# Design review of a minibinder against a putative pre-16S rRNA nuclease

The binder covers a largely nonpolar surface on a putative pre-16S rRNA nuclease from Bacteroidota. That surface runs from a leucine- and isoleucine-rich loop and its adjoining strand, across a helix bearing several charged side chains, to a helix that presents a pair of methionines.

Target sequence: MAKIIGIDYGTRRCGIAETDDLQIIASALTTVPTNEIFKFLDDYCAKNSVEAAVIGLPVRMSGELNEVEEDILKFIKKFSNKHPKIRIERINEAFTSKLAMQTMIQSGANKKKRREKGNLDKISATLILQQYLENQRNILRNERR

The starting minibinder has 63 residues and meets this surface with two helices.

Starting sequence: DLQRFRQRLFESFADIIEALREAAGGDEDDPDYQEAVKEQVDFKFENFEIYKRRRRRLRRRRQ

Predicted structure:
């Protein structure tokens, strides 16, 4: 049984979500400092079978890719070199059914400082992973029809 | 097996709903909050149905 993980990559913190072994439930797992992301992922992947990592593509309100996307691409390159069997997937957060939820959570995070932002990062990662699971289910339905 | 799945499903749902409620400032009449809750409820039911179908398949293989 293999898990899928979701990552909300940020400049200071990354929110992490995981599926169950049947890839049905997306659950919040943790938030880690960005400079510790590889330590966490290397340990996680040593203890768990991981099929894919789903990483959000952050979009500003203006439609511009924000500066963190450059960091995300560097992260992806290094992560793929370390874990070549794990598939990389992207979810464009601006074009999902979860956009309203992500917007609500981001607005609440802006009002909260420091300690409580970490809890919201892992929820954002969970919504990214939920969108991926929904997309995969819709693809399978369409292929059967 | 079933009880563990139900608990994990509920815990994930509860984490998300709490975050949405806090984002709405506790205003459960907020229409964006209500829509988000409805979507999460629908997703929870779908996940449980998928699990029940897979659980039936796993039980048949053991026989």
């Amino acid at each position: 049984m293999a898990k899928i993980i979701g990552i909300d990559y940020g400049t200071r913190r990354c929110g992490i979500a995981e599926t169950d072994d049947l890839q049905i439930i997306a659950s919040a797992l943790t938030t880690v400092p960005t400079n510790e992301i590889f330590k966490f992922l290397d340990d996680y992947c040593a203890k768990n079978s991981v099929e894919a990592a789903v990483i959000g593509l952050p979009v500003r309100m203006s439609g511009e890719l924000n500066e963190v996307e450059e960091d995300i691409l560097k992260f992806i390159k290094k992560f793929s070199n370390k874990h070549p069997k794990i598939r990389i997937e992207r979810i464009n957060e601006a074009f999902t059914s979860k956009l309203a939820m992500q917007t609500m959570i981001q607005s609440g995070a802006n009002k909260k400082k420091r300690r409580e932002k970490g809890n919201l990062d892992k929820i954002s990662a969970t919504l990214i992973l939920q969108q991926y699971l929904e997309n995969q289910r819709n693809i399978l339905r369409n292929e059967r029809r | 097996d079933l009880q563990r799945f139900r608990q994990r499903l509920f815990e994930s749902f509860a984490d998300i709903i709490e975050a949405l409620r806090e984002a709405a400032g506790g205003d459960e009449d907020d229409p964006d909050y209500q829509e988000a809750v409805k979507e999460q409820v629908d997703f929870k039911f779908e996940n449980f149905e998928i699990y029940k179908r897979r659980r039936r398949r796993l039980r048949r293989r053991r026989q």

All structures and changes in binding described here come from computation, and none was measured in the lab. Each variant is built on, and compared with, the best design so far, called the working design. Replacements are always in the binder.

1. A36->G and N47->Y alter helix 2, where A36 rests on target M101 and N47 lies against target I24 while hydrogen bonding to target R137. Judged against the working design, this variant's predicted hold on the target is looser. Y47 keeps the I24 contact without the hydrogen bond, and G36 hardly reaches M101. The lost bond or glycine's poor helix propensity could be responsible, and neither replacement is kept.

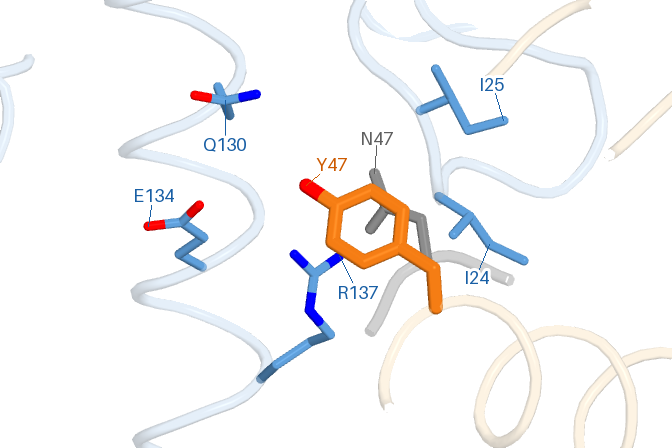
N47->Y is shown near target I24 and R137, with the old side chain gray, the new one orange and target residues blue. Dashes in these pictures mark polar contacts in a single prediction; the text goes by what most predictions agree on, which may be fewer bonds.

2. L9->S in helix 1 replaces a leucine touching target I25, and R54->Y in helix 2 replaces an arginine that touches target I24 and hydrogen bonds to the target L22 backbone. Relative to the working design, the pair strengthens the modelled association, and both are carried forward. S9 only grazes I25, Y54 lies on L22, and binder N47 gains a hydrogen bond to the I24 backbone. An aromatic ring may suit this nonpolar loop better than a charge, though the two effects cannot be separated.

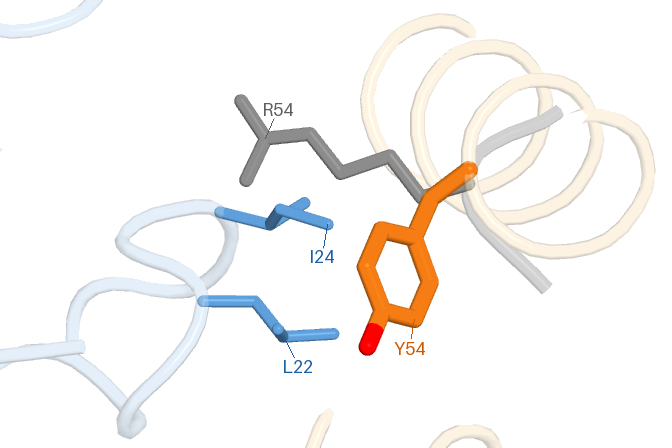
R54->Y is shown beside target L22 and I24.

3. F43->W and N47->R change helix 2 neighbours: F43 contacts target Q130 and R137, and N47 hydrogen bonds to R137 and the target I24 backbone. This variant is predicted to be a much weaker binder than the working design and is dropped. W43 now meets target I25 and Q130, while R47 keeps the backbone bond but puts its positive charge near R137. Repulsion and crowding between two enlarged side chains are plausible causes.

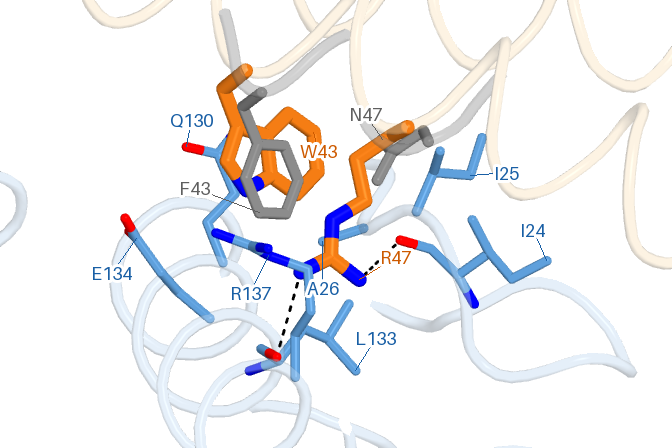
N47->R and F43->W are shown among target I24, I25, Q130 and R137.

4. A36->L enlarges the alanine on target M101, and N47->R again replaces the asparagine bridging target I24 and R137. With these replacements, predicted affinity stays about where it is, so the working design stands. L36 reaches target S97 and A100, and R47 forms a salt bridge with target E134. Arginine may fit better with phenylalanine still at 43, or a gain from leucine may offset its cost.

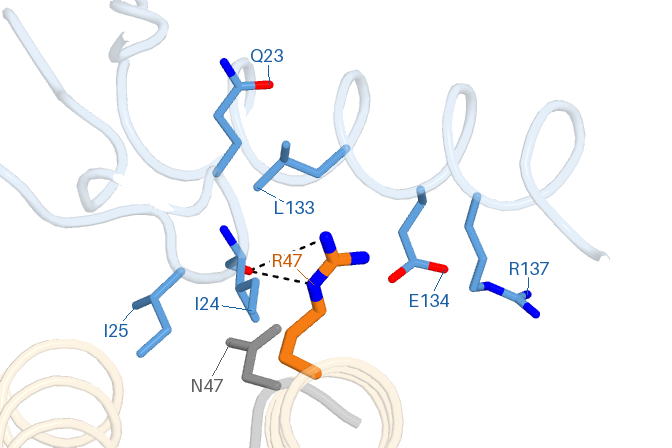
N47->R is shown with target I24, L133, E134 and R137.

5. F5->Y adds a hydroxyl to the helix 1 ring lying on target I24 and I25, and N47->I removes the amide bonded to target I24 and R137. Under this pair, computed affinity goes down sharply, and it is discarded. Y5 keeps its loop contacts and hydrogen bonds to target D20, while I47 touches I24 but makes neither hydrogen bond. Losing that bridge seems the likelier cause, although tyrosine may contribute.

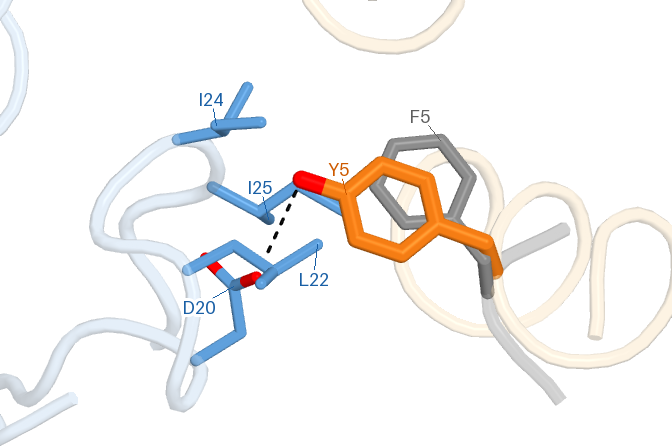
F5->Y is shown against target D20, L22, I24 and I25.

6. D15->E and L20->F in helix 1 accompany F43->W. D15 only brushes target A28 and I123, L20 touches target M101 and I105, and F43 lies on target Q130 and R137. The variant's predicted hold is neither firmer nor looser than that of the working design, which stays. E15 pairs with target K122, F20 spreads across target S97, M101, M104 and L127, and W43 adds target L133 and E134. Binder A36 and E39 lose M101, which may cancel those gains.

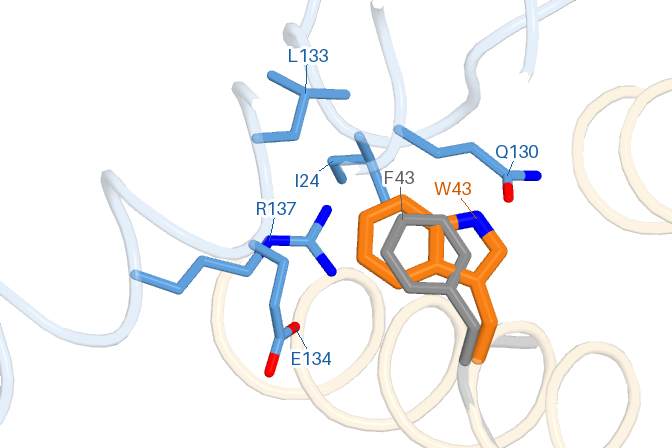
F43->W is shown over target Q130, L133, E134 and R137.

7. D15->E and F43->W now come with D30->N. D15 skims target A28 and I123, F43 contacts target Q130 and R137, and D30, in the binder's loop, has no steady partner. The set leaves the modelled association essentially unaltered and is not kept. E15 again pairs with target K122, W43 covers more of the target helix, and N30 just reaches target M104. The added contacts bring no evident benefit, perhaps because binder E22 loses a salt bridge to target K112.

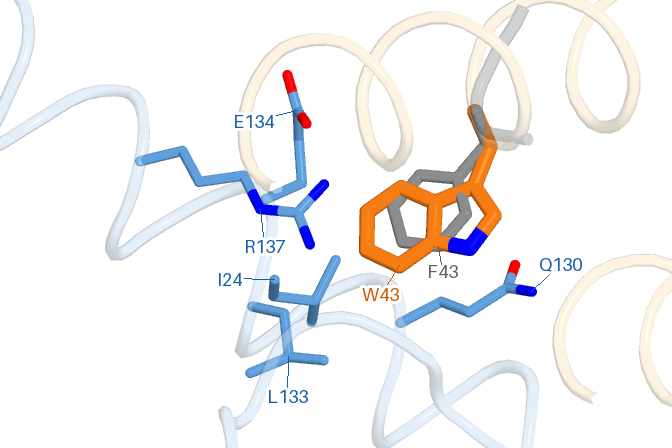
F43->W is shown with target I24, Q130, L133, E134 and R137.

8. F5->T and S9->E replace the ring on target I24 and I25 and the serine at the edge of I25. This variant is expected to be a far weaker binder than the working design and is dropped. It cannot be placed reliably on the target, so its contacts are unknown. Removing a large nonpolar side chain while adding a charge probably suits the hydrophobic loop poorly.

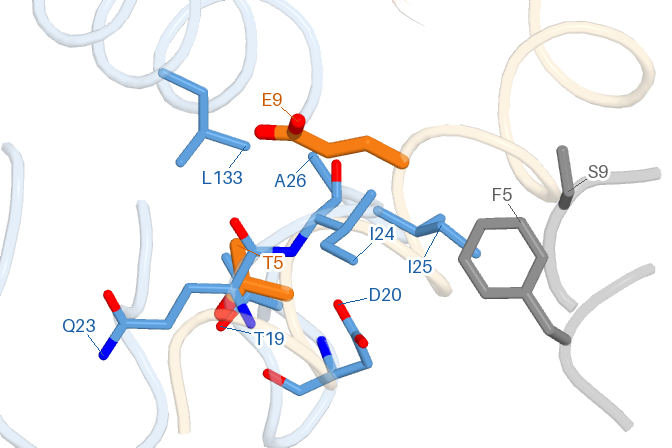
F5->T and S9->E are laid onto the working design's pose near target D20, I24 and I25.

9. F43->W, E46->R and N47->R alter one patch of helix 2. F43 touches target Q130 and R137, E46 pairs with target R141, and N47 bridges target I24 and R137. With all three, affinity is predicted to decrease greatly, and none is kept. R46 pairs with target E134, W43 moves onto target I25, and R47 bonds to the target I24 and L133 backbones but not to R137. As in variant 3, binder R8 loses target T19 and I25, suggesting that W43 and R47 together disturb the fit.

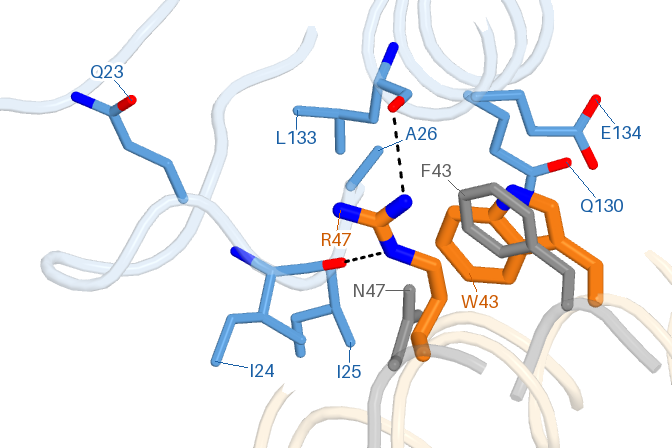
F43->W and N47->R are shown among target I24, I25, L133 and E134.

10. D15->E, F43->W and E46->R replace the aspartate near target I123, the ring on target Q130 and R137, and the partner of target R141. Under these replacements, computed affinity holds steady, and the working design is unchanged. E15 pairs with target K122, R46 pairs with target E134, and W43 sits as in variants 6 and 7. Tolerance of W43 and R46 here points toward R47 as the difficulty in variant 9, though position 15 also differs.

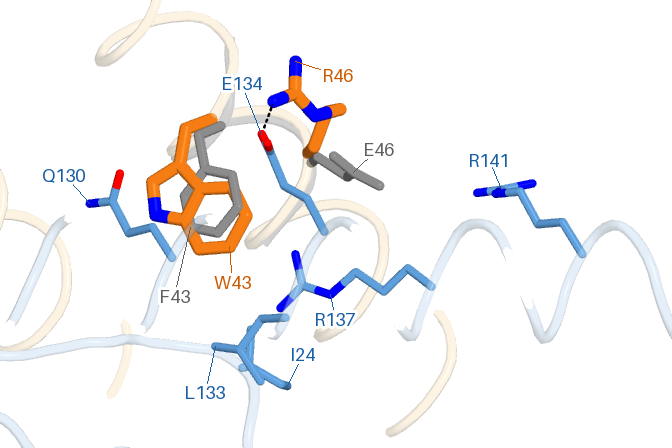
F43->W and E46->R are shown beside target Q130, E134, R137 and R141.

11. D15->E and A19->G change helix 1 where D15 grazes target A28 and I123 and A19 rests on I123. Judged against the working design, the predicted hold is far looser, and the variant is set aside. No dependable bound arrangement emerges, so contacts cannot explain the result. Glycine may destabilize the helix or leave a gap, at least in this sequence.

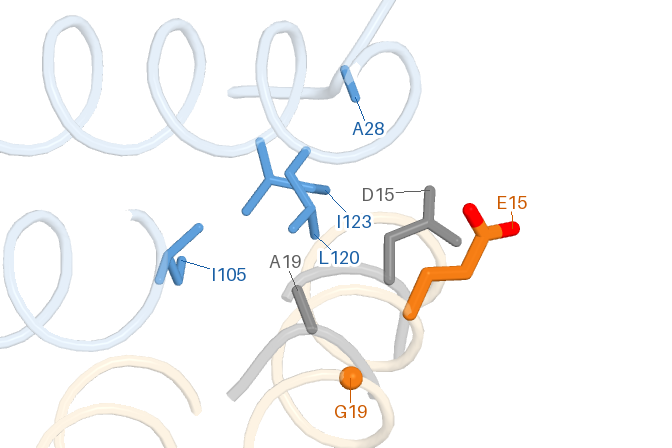
D15->E and A19->G are laid onto the working design's pose near target A28, L120 and I123.

12. D15->E and A19->G, both facing target I123, are joined by A36->L, which replaces the alanine on target M101. Relative to the working design, the set strengthens the predicted association, and all three are carried forward. E15 forms a salt bridge with target K122, G19 scarcely meets the target, and L36 covers target S97, A100 and M101. Binder A24 and D30 also settle against target M104. Only L36 distinguishes this from variant 11, so it accounts for the reversal, probably by filling space against the methionine-bearing helix.

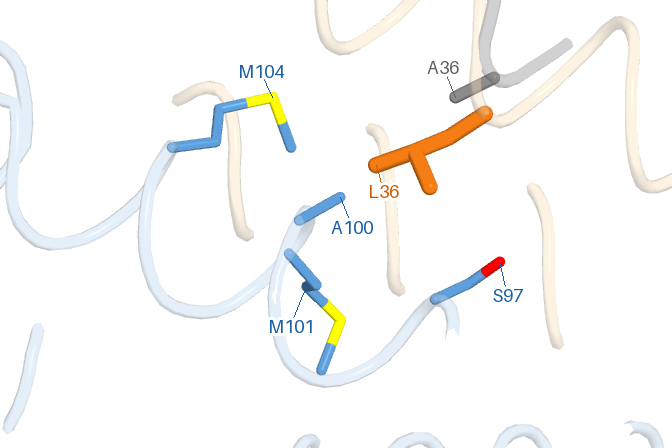
A36->L is shown against target S97, A100, M101 and M104.

13. F5->L shrinks the side chain on target I24 and I25, while L36->F enlarges the one on target S97, A100 and M101. The variant is modelled as a much weaker binder than the working design and is dropped. L5 retains only I25. F36 leaves A100 and extends to target M104 and L127, while binder L20 and A23 lose M101. Thinner coverage of the loop, disrupted packing around M101, or both could explain the decline.

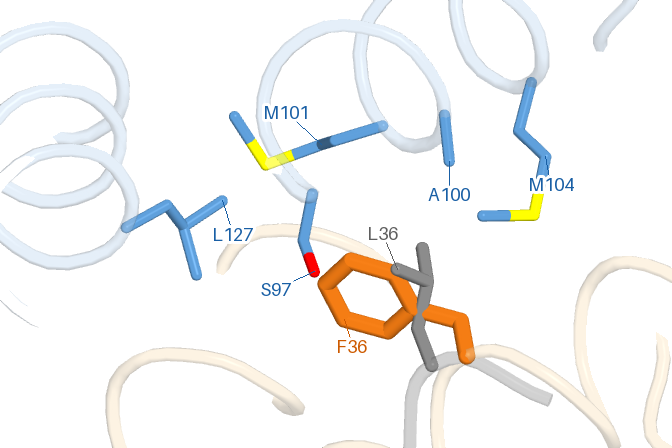
L36->F is shown with target S97, A100, M101, M104 and L127.

14. S12->E and L36->N affect both helices. S12 hydrogen bonds to the target A26 backbone and touches target S27, and L36 covers target S97, A100 and M101. With this pair, affinity is expected to decrease steeply, and neither is kept. The binder's position becomes too uncertain to assign contacts. Glutamate may be too long to sit against the strand, and asparagine is probably a poor substitute for leucine's nonpolar bulk.

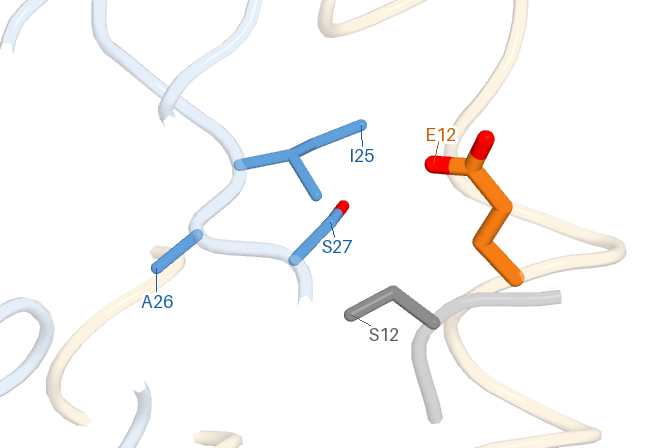
S12->E is laid onto the working design's pose beside target I25, A26 and S27.

15. E22->M, F43->Q and Y51->N come together. E22 touches target K117, F43 spans target Q130, L133, E134 and R137, and Y51 covers target L22 and I24. Under these replacements, predicted affinity goes far down, and the variant is discarded. The binder shifts: M22 meets target E116, Q43 only skims E134, and N51 retains just I24. Exchanging two aromatic rings for smaller amides likely removes packing that holds helix 2 in place.

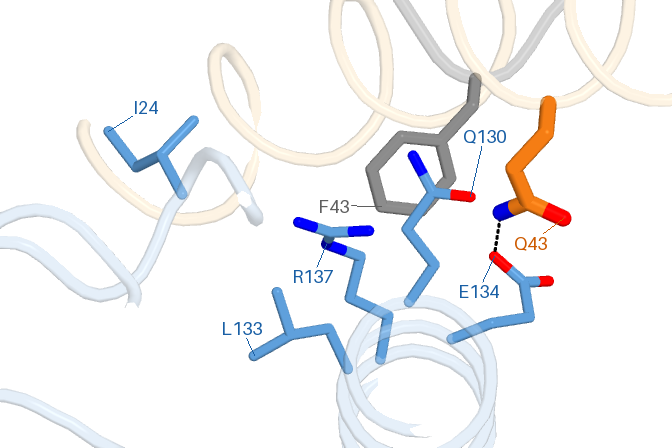
F43->Q is shown near target Q130, L133, E134 and R137.

16. A24->M replaces the helix 1 alanine on target M104, and N47->P replaces the bridge between target I24 and R137. Against the working design, the computed hold is much looser, so neither is kept. The variant has no reliable placement. Proline cannot make asparagine's hydrogen bonds and tends to break helices, making it the likelier cause, though methionine could also crowd M104.

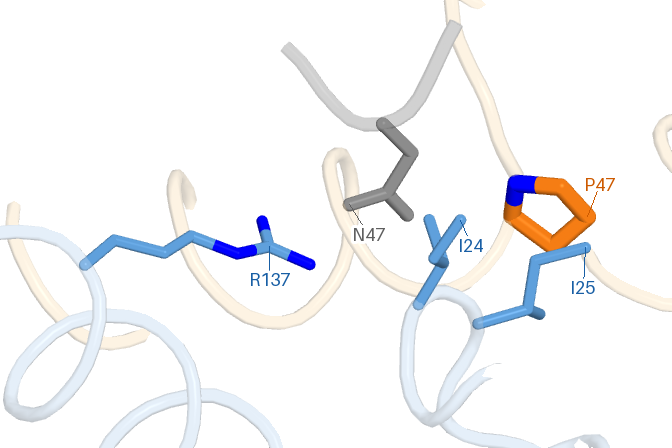
N47->P is laid onto the working design's pose near target I24, I25 and R137.

17. E11->A, S12->R and F43->W are combined. E11 has no steady target contact, S12 bonds to the target A26 backbone, and F43 spans target Q130, L133, E134 and R137. Relative to the working design, the set weakens the predicted association and is not kept. A11 still has no partner and W43 keeps the same neighbours, whereas R12 lies on target I25 and S27 without the backbone bond. Because W43 is tolerated in variants 6, 7 and 10, losing the serine is the most plausible cause.

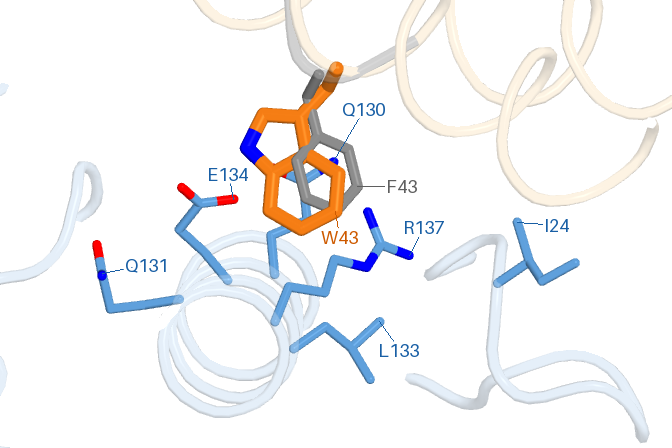
F43->W is shown alongside target Q130, Q131, L133, E134 and R137.

The best design overall is variant 12, which carries L9->S, D15->E, A19->G, A36->L and R54->Y. It is predicted to bind far better than the starting design, and its interface is modelled with confidence.

Final sequence: DLQRFRQRSFESFAEIIEGLREAAGGDEDDPDYQELVKEQVDFKFENFEIYKRYRRRLRRRRQ

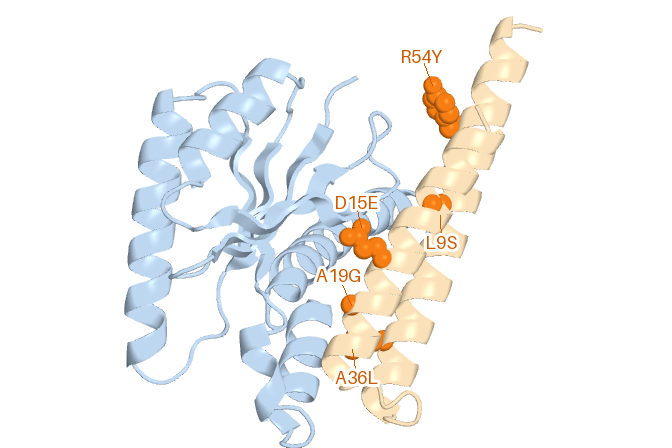
The whole final complex is shown with the target pale blue, the binder pale orange and side chains that differ from the start as orange spheres.

The predictions favor aromatic cover for the target's L22, I24 and I25 loop, supplied by binder F5, Y51 and Y54, and another ring at binder position 43 against the target helix from Q130 to R137. Phenylalanine suffices there, with no evident gain from tryptophan. They also favor short polar side chains that reach the target backbone: binder S12 bonds to target A26, and binder N47 links target I24 to R137. Leucine at binder position 36, against target S97, A100 and M101, has the most direct support, since the other preferences are inferred from combined replacements. Binder E15 pairs with target K122, but no benefit is shown for it alone, or for S9 or G19.

The predictions disfavor variants that shrink the rings at binder positions 5, 43 and 51, put a long charged residue at 12, or place glycine, asparagine or phenylalanine at 36. Tyrosine, isoleucine and proline at 47 likewise appear only in variants predicted to bind more weakly. Arginine there is tolerated alongside F43 and L36, but is best avoided beside W43.